# A minibinder for a DUF6894 family protein

A phenylalanine stands out on this target, a DUF6894 family protein from Lichenihabitans psoromatis. The 90-residue starting binder surrounds it with side chains from two helices and a strand.

Target sequence: MPLYFFDVHDGKIVPDEVGTELADLDAARDFACHMVLRMTASMSLRRDGVQIRVNVRDAGGARVMTGTLMFLIEKTE

Starting binder: DNEFGELLSQILQAMLDGDWERLFELVKELRKYLREELGDDVKFVVVIKWRQRVKKGDGDVWVTIRYSLRLPPDDDDDDDIEVETEVEEN

This is the structural model for those sequences.
């Protein structure tokens, strides 16, 4: 099974140096989606908003997918 | 217990599932939460963006799917939900 790496950007960069064996790119997307959902559930409200990004790399080091969640607060003045 | 994070995660799940009825309910709950925490004149935007490399013929293209949700909903317009699908070729 191919090996995929899930680098996390949530205010700091956390590279994935271990990897996860997954059947294909659809499985990698599902894995990244669940990562984003779990990370989102842990977020605290911040005045300047929040951003989460997951970069998916294959075993060759090529980026094959990026998922981004942004939550922005905007005052109405 | 993190009410903000749980609400936002449920919103994200509803957007991914295409459950627009649930999404509108959750957005109203988040609006209420934010008004209690921050005040009446709070607007927010949630953006979900997925980019994925897809093989097309003997080359690769990047496909981008972008979901965006903008508050506040008002009487003239419920929620502004923007779904865009883009194909980006290299």
């Amino acid at each position: 099974m191919p090996l995929y790496f899930f680098d996390v950007h949530d205010g700091k960069i956390v590279p994935d140096e271990v990897g996860t064996e997954l059947a294909d790119l659809d499985a990698a997307r599902d894995f990244a989606c669940h990562m984003v959902l779990r990370m989102t559930a842990s977020m605290s409200l911040r005045r300047d908003g929040v951003q989460i990004r997951v970069n998916v790399r294959d075993a060759g080091g090529a980026r094959v997918m990026t998922g981004t969640l942004m939550f922005l607060i905007e005052k109405t003045e | 217990d993190n009410e903000f994070g749980e609400l936002l995660s449920q919103i994200l799940q509803a957007m991914l599932d295409g459950d627009w009825e649930r999404l509108f309910e959750l957005v109203k709950e988040l609006r209420k939460y934010l008004r209690e925490e921050l005040g009446d004149d709070v607007k927010f935007v949630v953006v979900i963006k997925w980019r994925q490399r897809v093989k097309k013929g003997d080359g690769d293209v990047w496909v981008t799917i972008r979901y965006s949700l903008r508050l506040p909903p008002d009487d003239d317009d419920d929620d502004d939900i923007e779904v865009e699908t883009e194909v980006e070729e290299n």

That residue, target Phe71, lies on a strand that pairs with the binder's first strand, while the binder's first helix rests against a target helix. Every structure here, like every gain, loss or tie in binding, is computed rather than measured. Each variant is compared with the parent sequence, meaning the best design so far.

## The first helix

Weaker or stronger: the binder with Gly5 to Ser?

Prediction: Weaker. Gly5 only grazes target Thr40, Ala41 and Met43. Serine presses against Ala41 and hydrogen-bonds to its backbone, while binder Ser9 loses its contact there. Even a small side chain may crowd this spot.

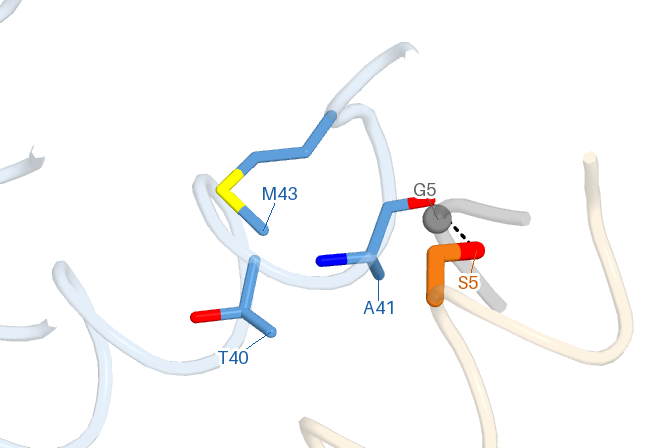
Gly5 to Ser beside target Thr40, Ala41 and Met43, with the old side chain gray, the new one orange and target residues blue. Throughout, dashed lines are the polar contacts of just the one model drawn; the discussion ignores those that don't recur across predictions.

Is the Leu8 to His variant a stronger or weaker binder than the parent sequence?

Prediction: Much weaker. Leu8 nestles against target Thr40 and Phe71. The histidine variant cannot be placed reliably on the target, plausibly because a polar ring is costly to bury here.

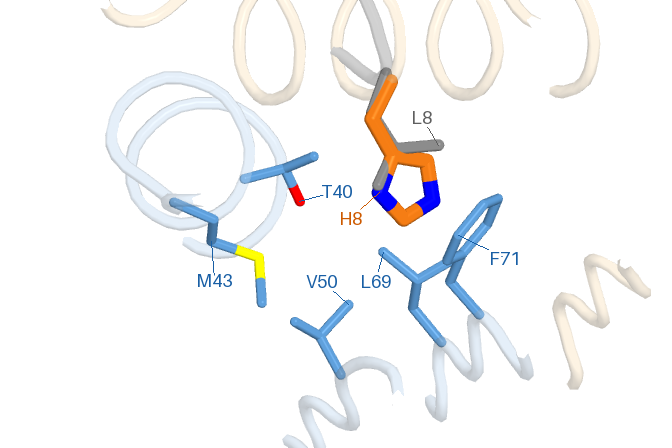
Leu8 to His among target Thr40, Leu69 and Phe71.

## The paired strands and neighboring helices

Would Leu16 to Arg with Arg53 to Gln leave the binder holding the target any differently?

Prediction: No, essentially no differently. In the first helix, Arg16 leans on target Cys33, which leucine hardly reaches. On the first strand, Gln53 gives up arginine's salt bridge to target Asp58 and its contacts with Val64, pairing with Thr66 instead. The binder shifts, and gains and losses may cancel.

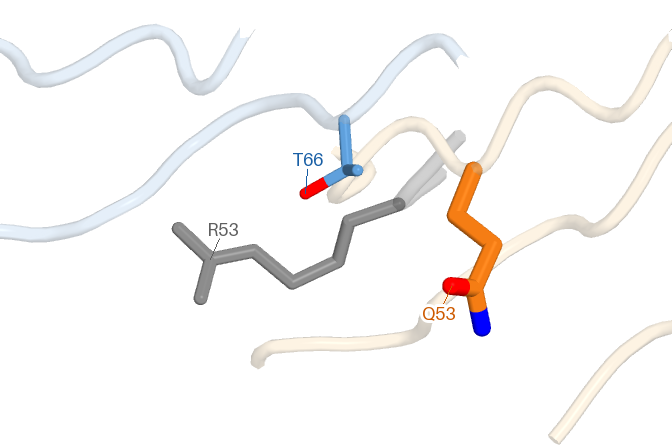
Arg53 to Gln near target Thr66, with the old binder overlaid on the new pose.

What's the likely effect of Val47 to Ile with Gln52 to Arg?

Prediction: Likely no real change. Both sit on the first strand, where position 47 keeps its backbone bond to target Met70. Arg52 trades a hydrogen bond to target Arg29 for a salt bridge to Asp26, but repulsion from Arg29 may offset the attraction.

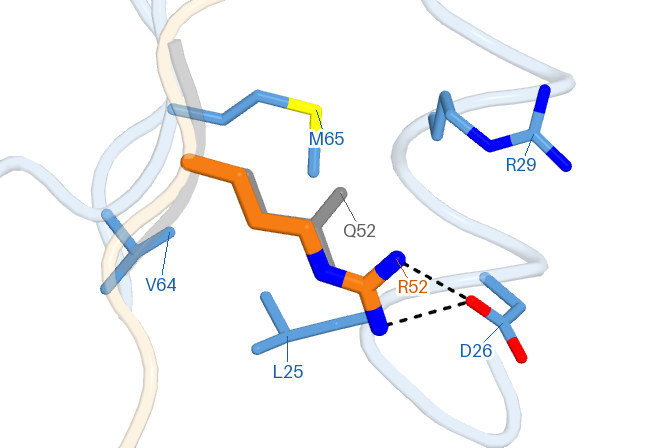
Gln52 to Arg near target Asp26, Arg29 and Met65.

Weaker or stronger: the binder with Leu16 to Phe?

Prediction: Neither. The larger ring reaches from the first helix to target Cys33 and Leu37, where leucine only brushes Cys33. The contacts do not explain why this extra packing brings no predicted gain.

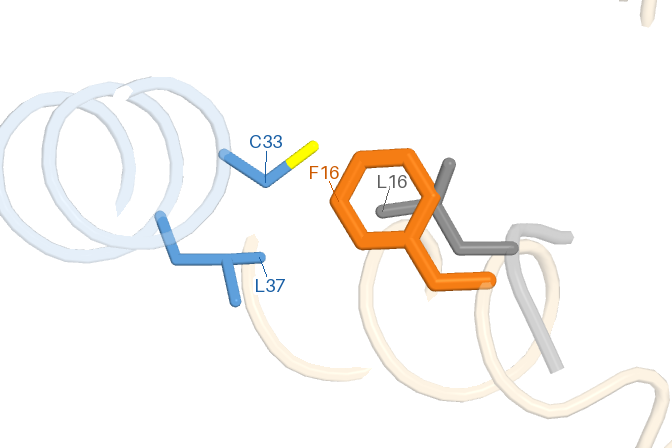
Leu16 to Phe beside target Cys33 and Leu37.

Is the variant with Leu34 to Trp and Lys43 to Ser a stronger or weaker binder than the parent sequence?

Prediction: Weaker. Leu34, in the second helix, touches target Leu45 and Phe71, whereas the bulky tryptophan finds no lasting contact. On the first strand, Ser43 keeps the backbone bond to target Glu74 but loses lysine's packing against Glu74 and Thr76. Either loss could be responsible.

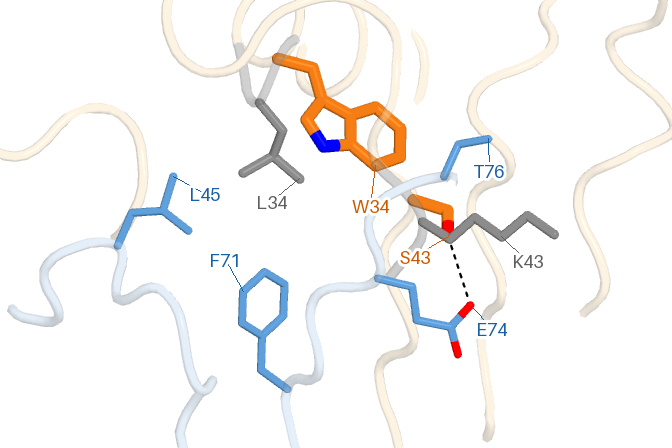
Leu34 to Trp and Lys43 to Ser with target Leu45, Phe71, Glu74 and Thr76.

Would Asp41 to Gly with Gln52 to Ile make the binder bind any differently?

Prediction: No, much the same. Loop residue Asp41 skims target Lys75, while the more flexible glycine bonds to the backbone of Thr76. Ile52 replaces the hydrogen bond to target Arg29 with packing and stays against Met65, so the exchanges may balance.

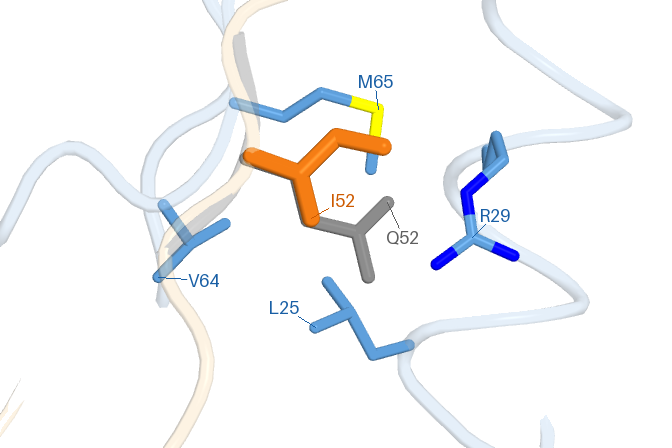
Gln52 to Ile near target Leu25, Arg29 and Met65.

What's the likely effect of Lys49 to Ala?

Prediction: Likely no real change. This strand position pairs with target Thr68 through its backbone. Alanine does the same, suggesting that the long side chain adds little.

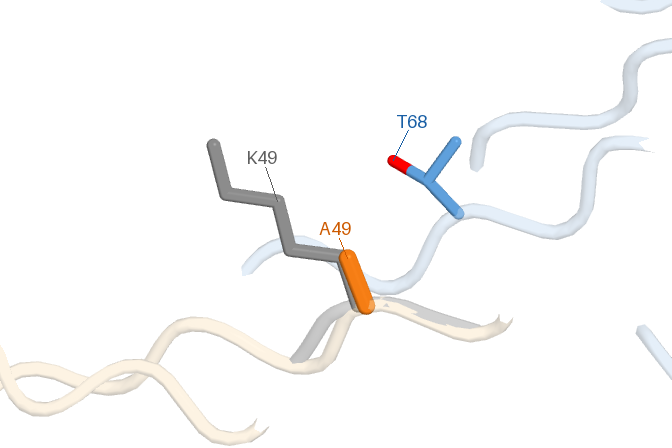
Lys49 to Ala opposite target Thr68.

## The middle of the first helix

Weaker or stronger: the binder with Leu8 to Phe and Leu12 to Met?

Prediction: Weaker. Phe8 keeps target Thr40 and Phe71 and adds Leu69. Met12 retains target Leu37 and Leu69 but loses Val36, and binder Ser9 slips off target Thr40. Both replacements are hydrophobic, so shape probably matters, though their effects cannot be separated.

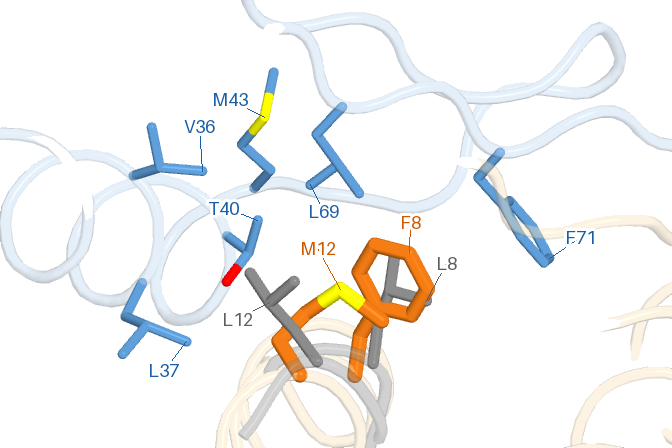
Leu8 to Phe and Leu12 to Met among target Val36, Leu37, Thr40, Leu69 and Phe71.

Is the variant with Ser9 to Asp and Leu12 to Glu a stronger or weaker binder than the parent sequence?

Prediction: Much weaker. Ser9 hydrogen-bonds to the backbone of target Leu37, and Leu12 sits among target Val36, Leu37 and Leu69. No dependable bound arrangement emerges for the variant, probably because this greasy surface cannot compensate for burying negative charges.

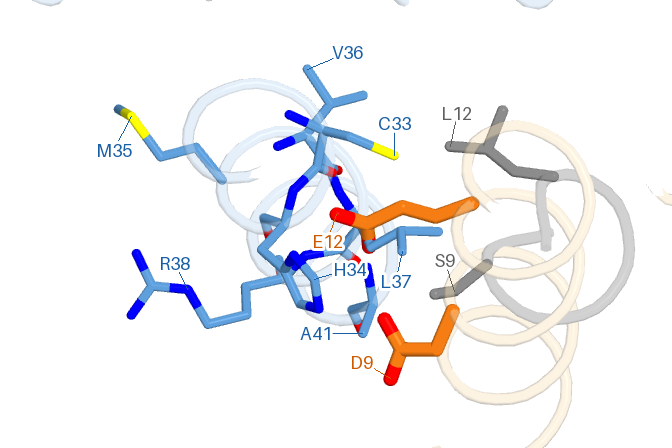
Ser9 to Asp and Leu12 to Glu, overlaid on the parent's pose, near target Val36, Leu37 and Ala41.

## The first strand and the loop before it

Would Val45 to Ile leave the binder holding the target any differently?

Prediction: No, essentially no differently. The backbone bond to target Leu72 persists, and isoleucine adds a contact with Glu74. These similar branched side chains appear interchangeable here.

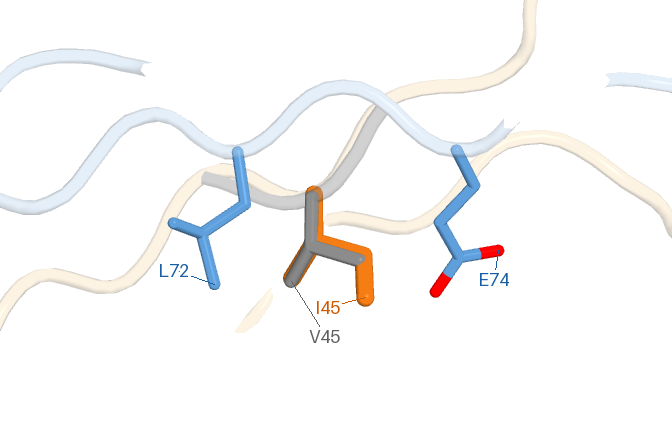
Val45 to Ile beside target Leu72 and Glu74.

What's the likely effect of Asp41 to Gly with Val47 to Ile?

Prediction: Likely no real change. Gly41 again bonds to the backbone of target Thr76, and Ile47 adds side-chain contact to its backbone pairing with target Met70. Together these additions seem to count for little.

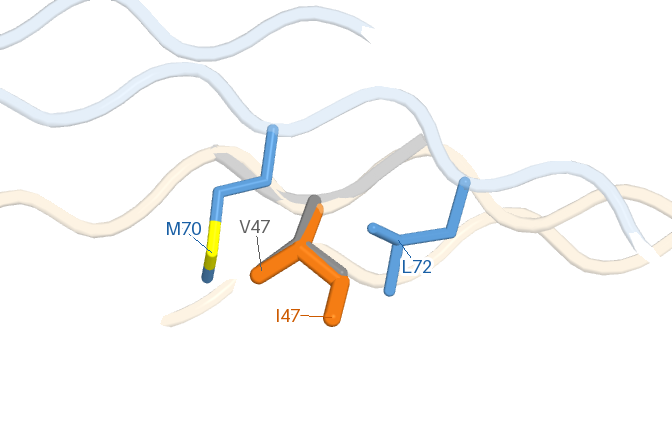
Val47 to Ile beside target Met70 and Leu72.

Weaker or stronger: the binder with Val47 to Ile and Gln52 to Glu?

Prediction: Stronger. Ile47 rests on target Met70, while Glu52 turns the hydrogen bond with target Arg29 into a salt bridge and still touches Met65. Charge pairing is a plausible reason, since the variants with Arg52 or Ile52 only tie, as do the earlier ones with Ile47. Neither mutation is tested alone, however, and both carry forward into the new parent sequence.

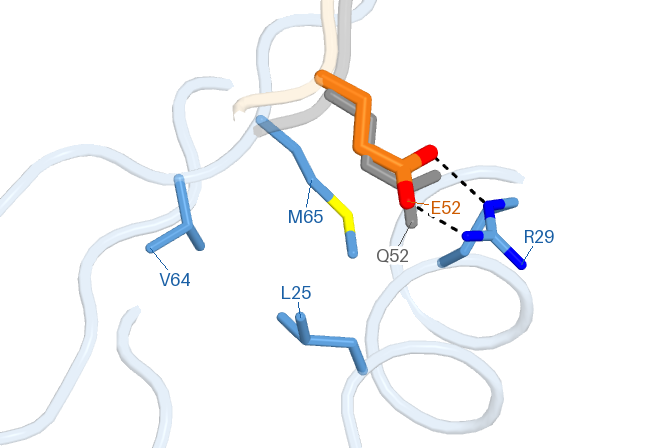
Gln52 to Glu near target Leu25, Arg29 and Met65.

Is the Trp50 to Glu variant a stronger or weaker binder than this parent sequence?

Prediction: Stronger. In the parent, Trp50 spreads across target Arg29, Ala32, Cys33, Met65 and Gly67. Glutamate exchanges that packing for a salt bridge to Arg29. Farther away, binder Phe4 gains target Val50, and binder Gly5 forms a backbone bond with target Met43. Matching the charge seems to outweigh aromatic bulk, though the helix adjustments may help. Glu50 joins the parent sequence.

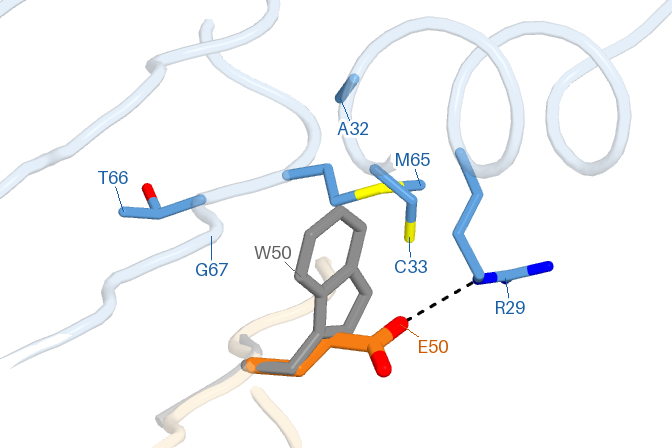
Trp50 to Glu near target Arg29, Ala32, Cys33 and Met65.

Would Val42 to Tyr make the binder bind any differently?

Prediction: Yes, far more weakly. This loop valine scarcely meets target Ile73, whereas tyrosine lies against Ile73 and Lys75 and hydrogen-bonds to Arg47. Meanwhile binder Phe4, Gly5 and Leu8 lose target Val50, Met43 and Phe71, respectively. The large ring may win local contacts by unseating the first helix.

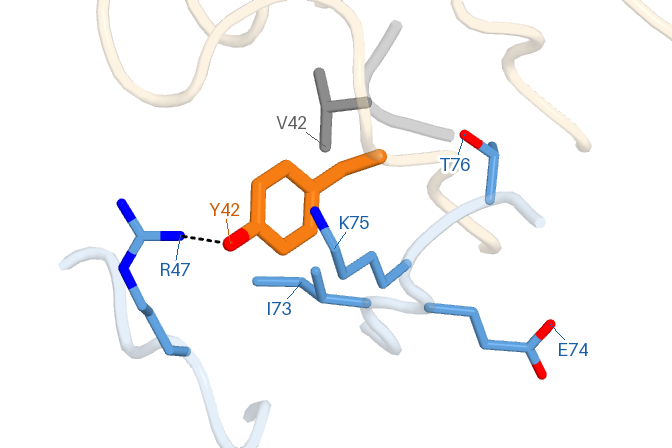
Val42 to Tyr near target Arg47, Ile73 and Lys75.

What's the likely effect of Val45 to Ser?

Prediction: Likely a large loss in binding. In this parent, Val45 meets target Leu72 with both backbone and side chain. Serine keeps only the backbone bond, and binder Phe4, Gly5 and Leu16 also lose contacts. Since isoleucine is tolerated in the starting binder, a branched hydrophobic residue probably both covers Leu72 and steadies the strand.

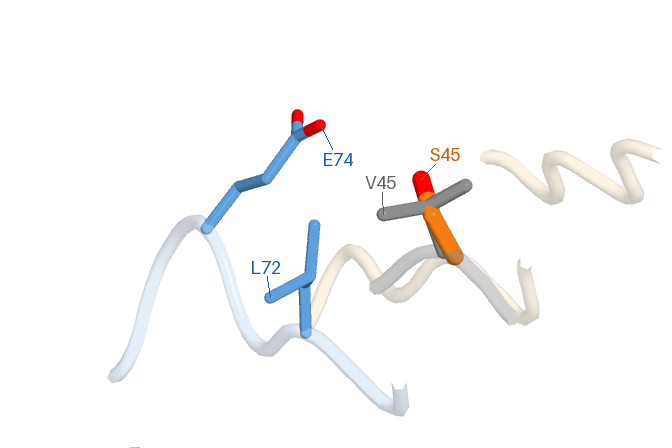
Val45 to Ser beside target Leu72 and Glu74.

## The whole interface

The best design combines Val47 to Ile, Trp50 to Glu and Gln52 to Glu, and is predicted to bind far more strongly than the starting binder.

Final binder: DNEFGELLSQILQAMLDGDWERLFELVKELRKYLREELGDDVKFVVIIKERERVKKGDGDVWVTIRYSLRLPPDDDDDDDIEVETEVEEN

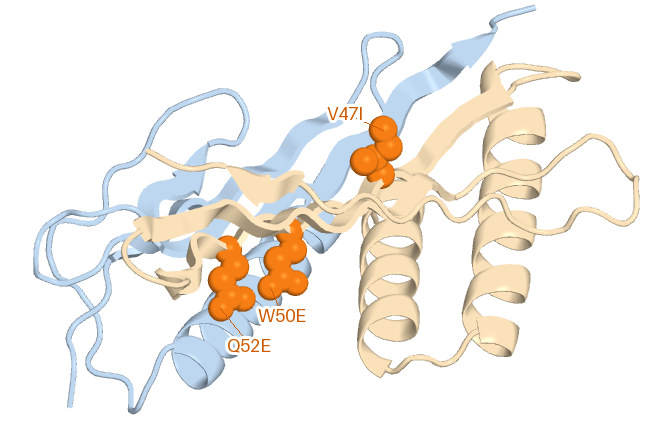
The final complex, with the target pale blue, the binder pale orange and side chains that differ from the start as orange spheres.

The predictions favor a closely fitted hydrophobic center. Binder Phe4, Leu8, Leu30, Leu34 and Phe44 surround target Phe71, and binder Leu12 covers target Val36, Leu37 and Leu69. The binder's small Gly5 and Ser9 appear to let the first helix sit close.

Along the strand, they favor backbone pairing from binder positions 43 to 53, with valine or isoleucine at 45, while position 49 tolerates alanine. Glutamates at 50 and 52 complement target Arg29.

They argue against serine at binder position 5 or 45, histidine at 8 and tyrosine at 42. They also disfavor the tested pairs of acids at 9 and 12, Phe8 with Met12, and Trp34 with Ser43. In these models, fit and matching charge appear to matter more than extra contacts.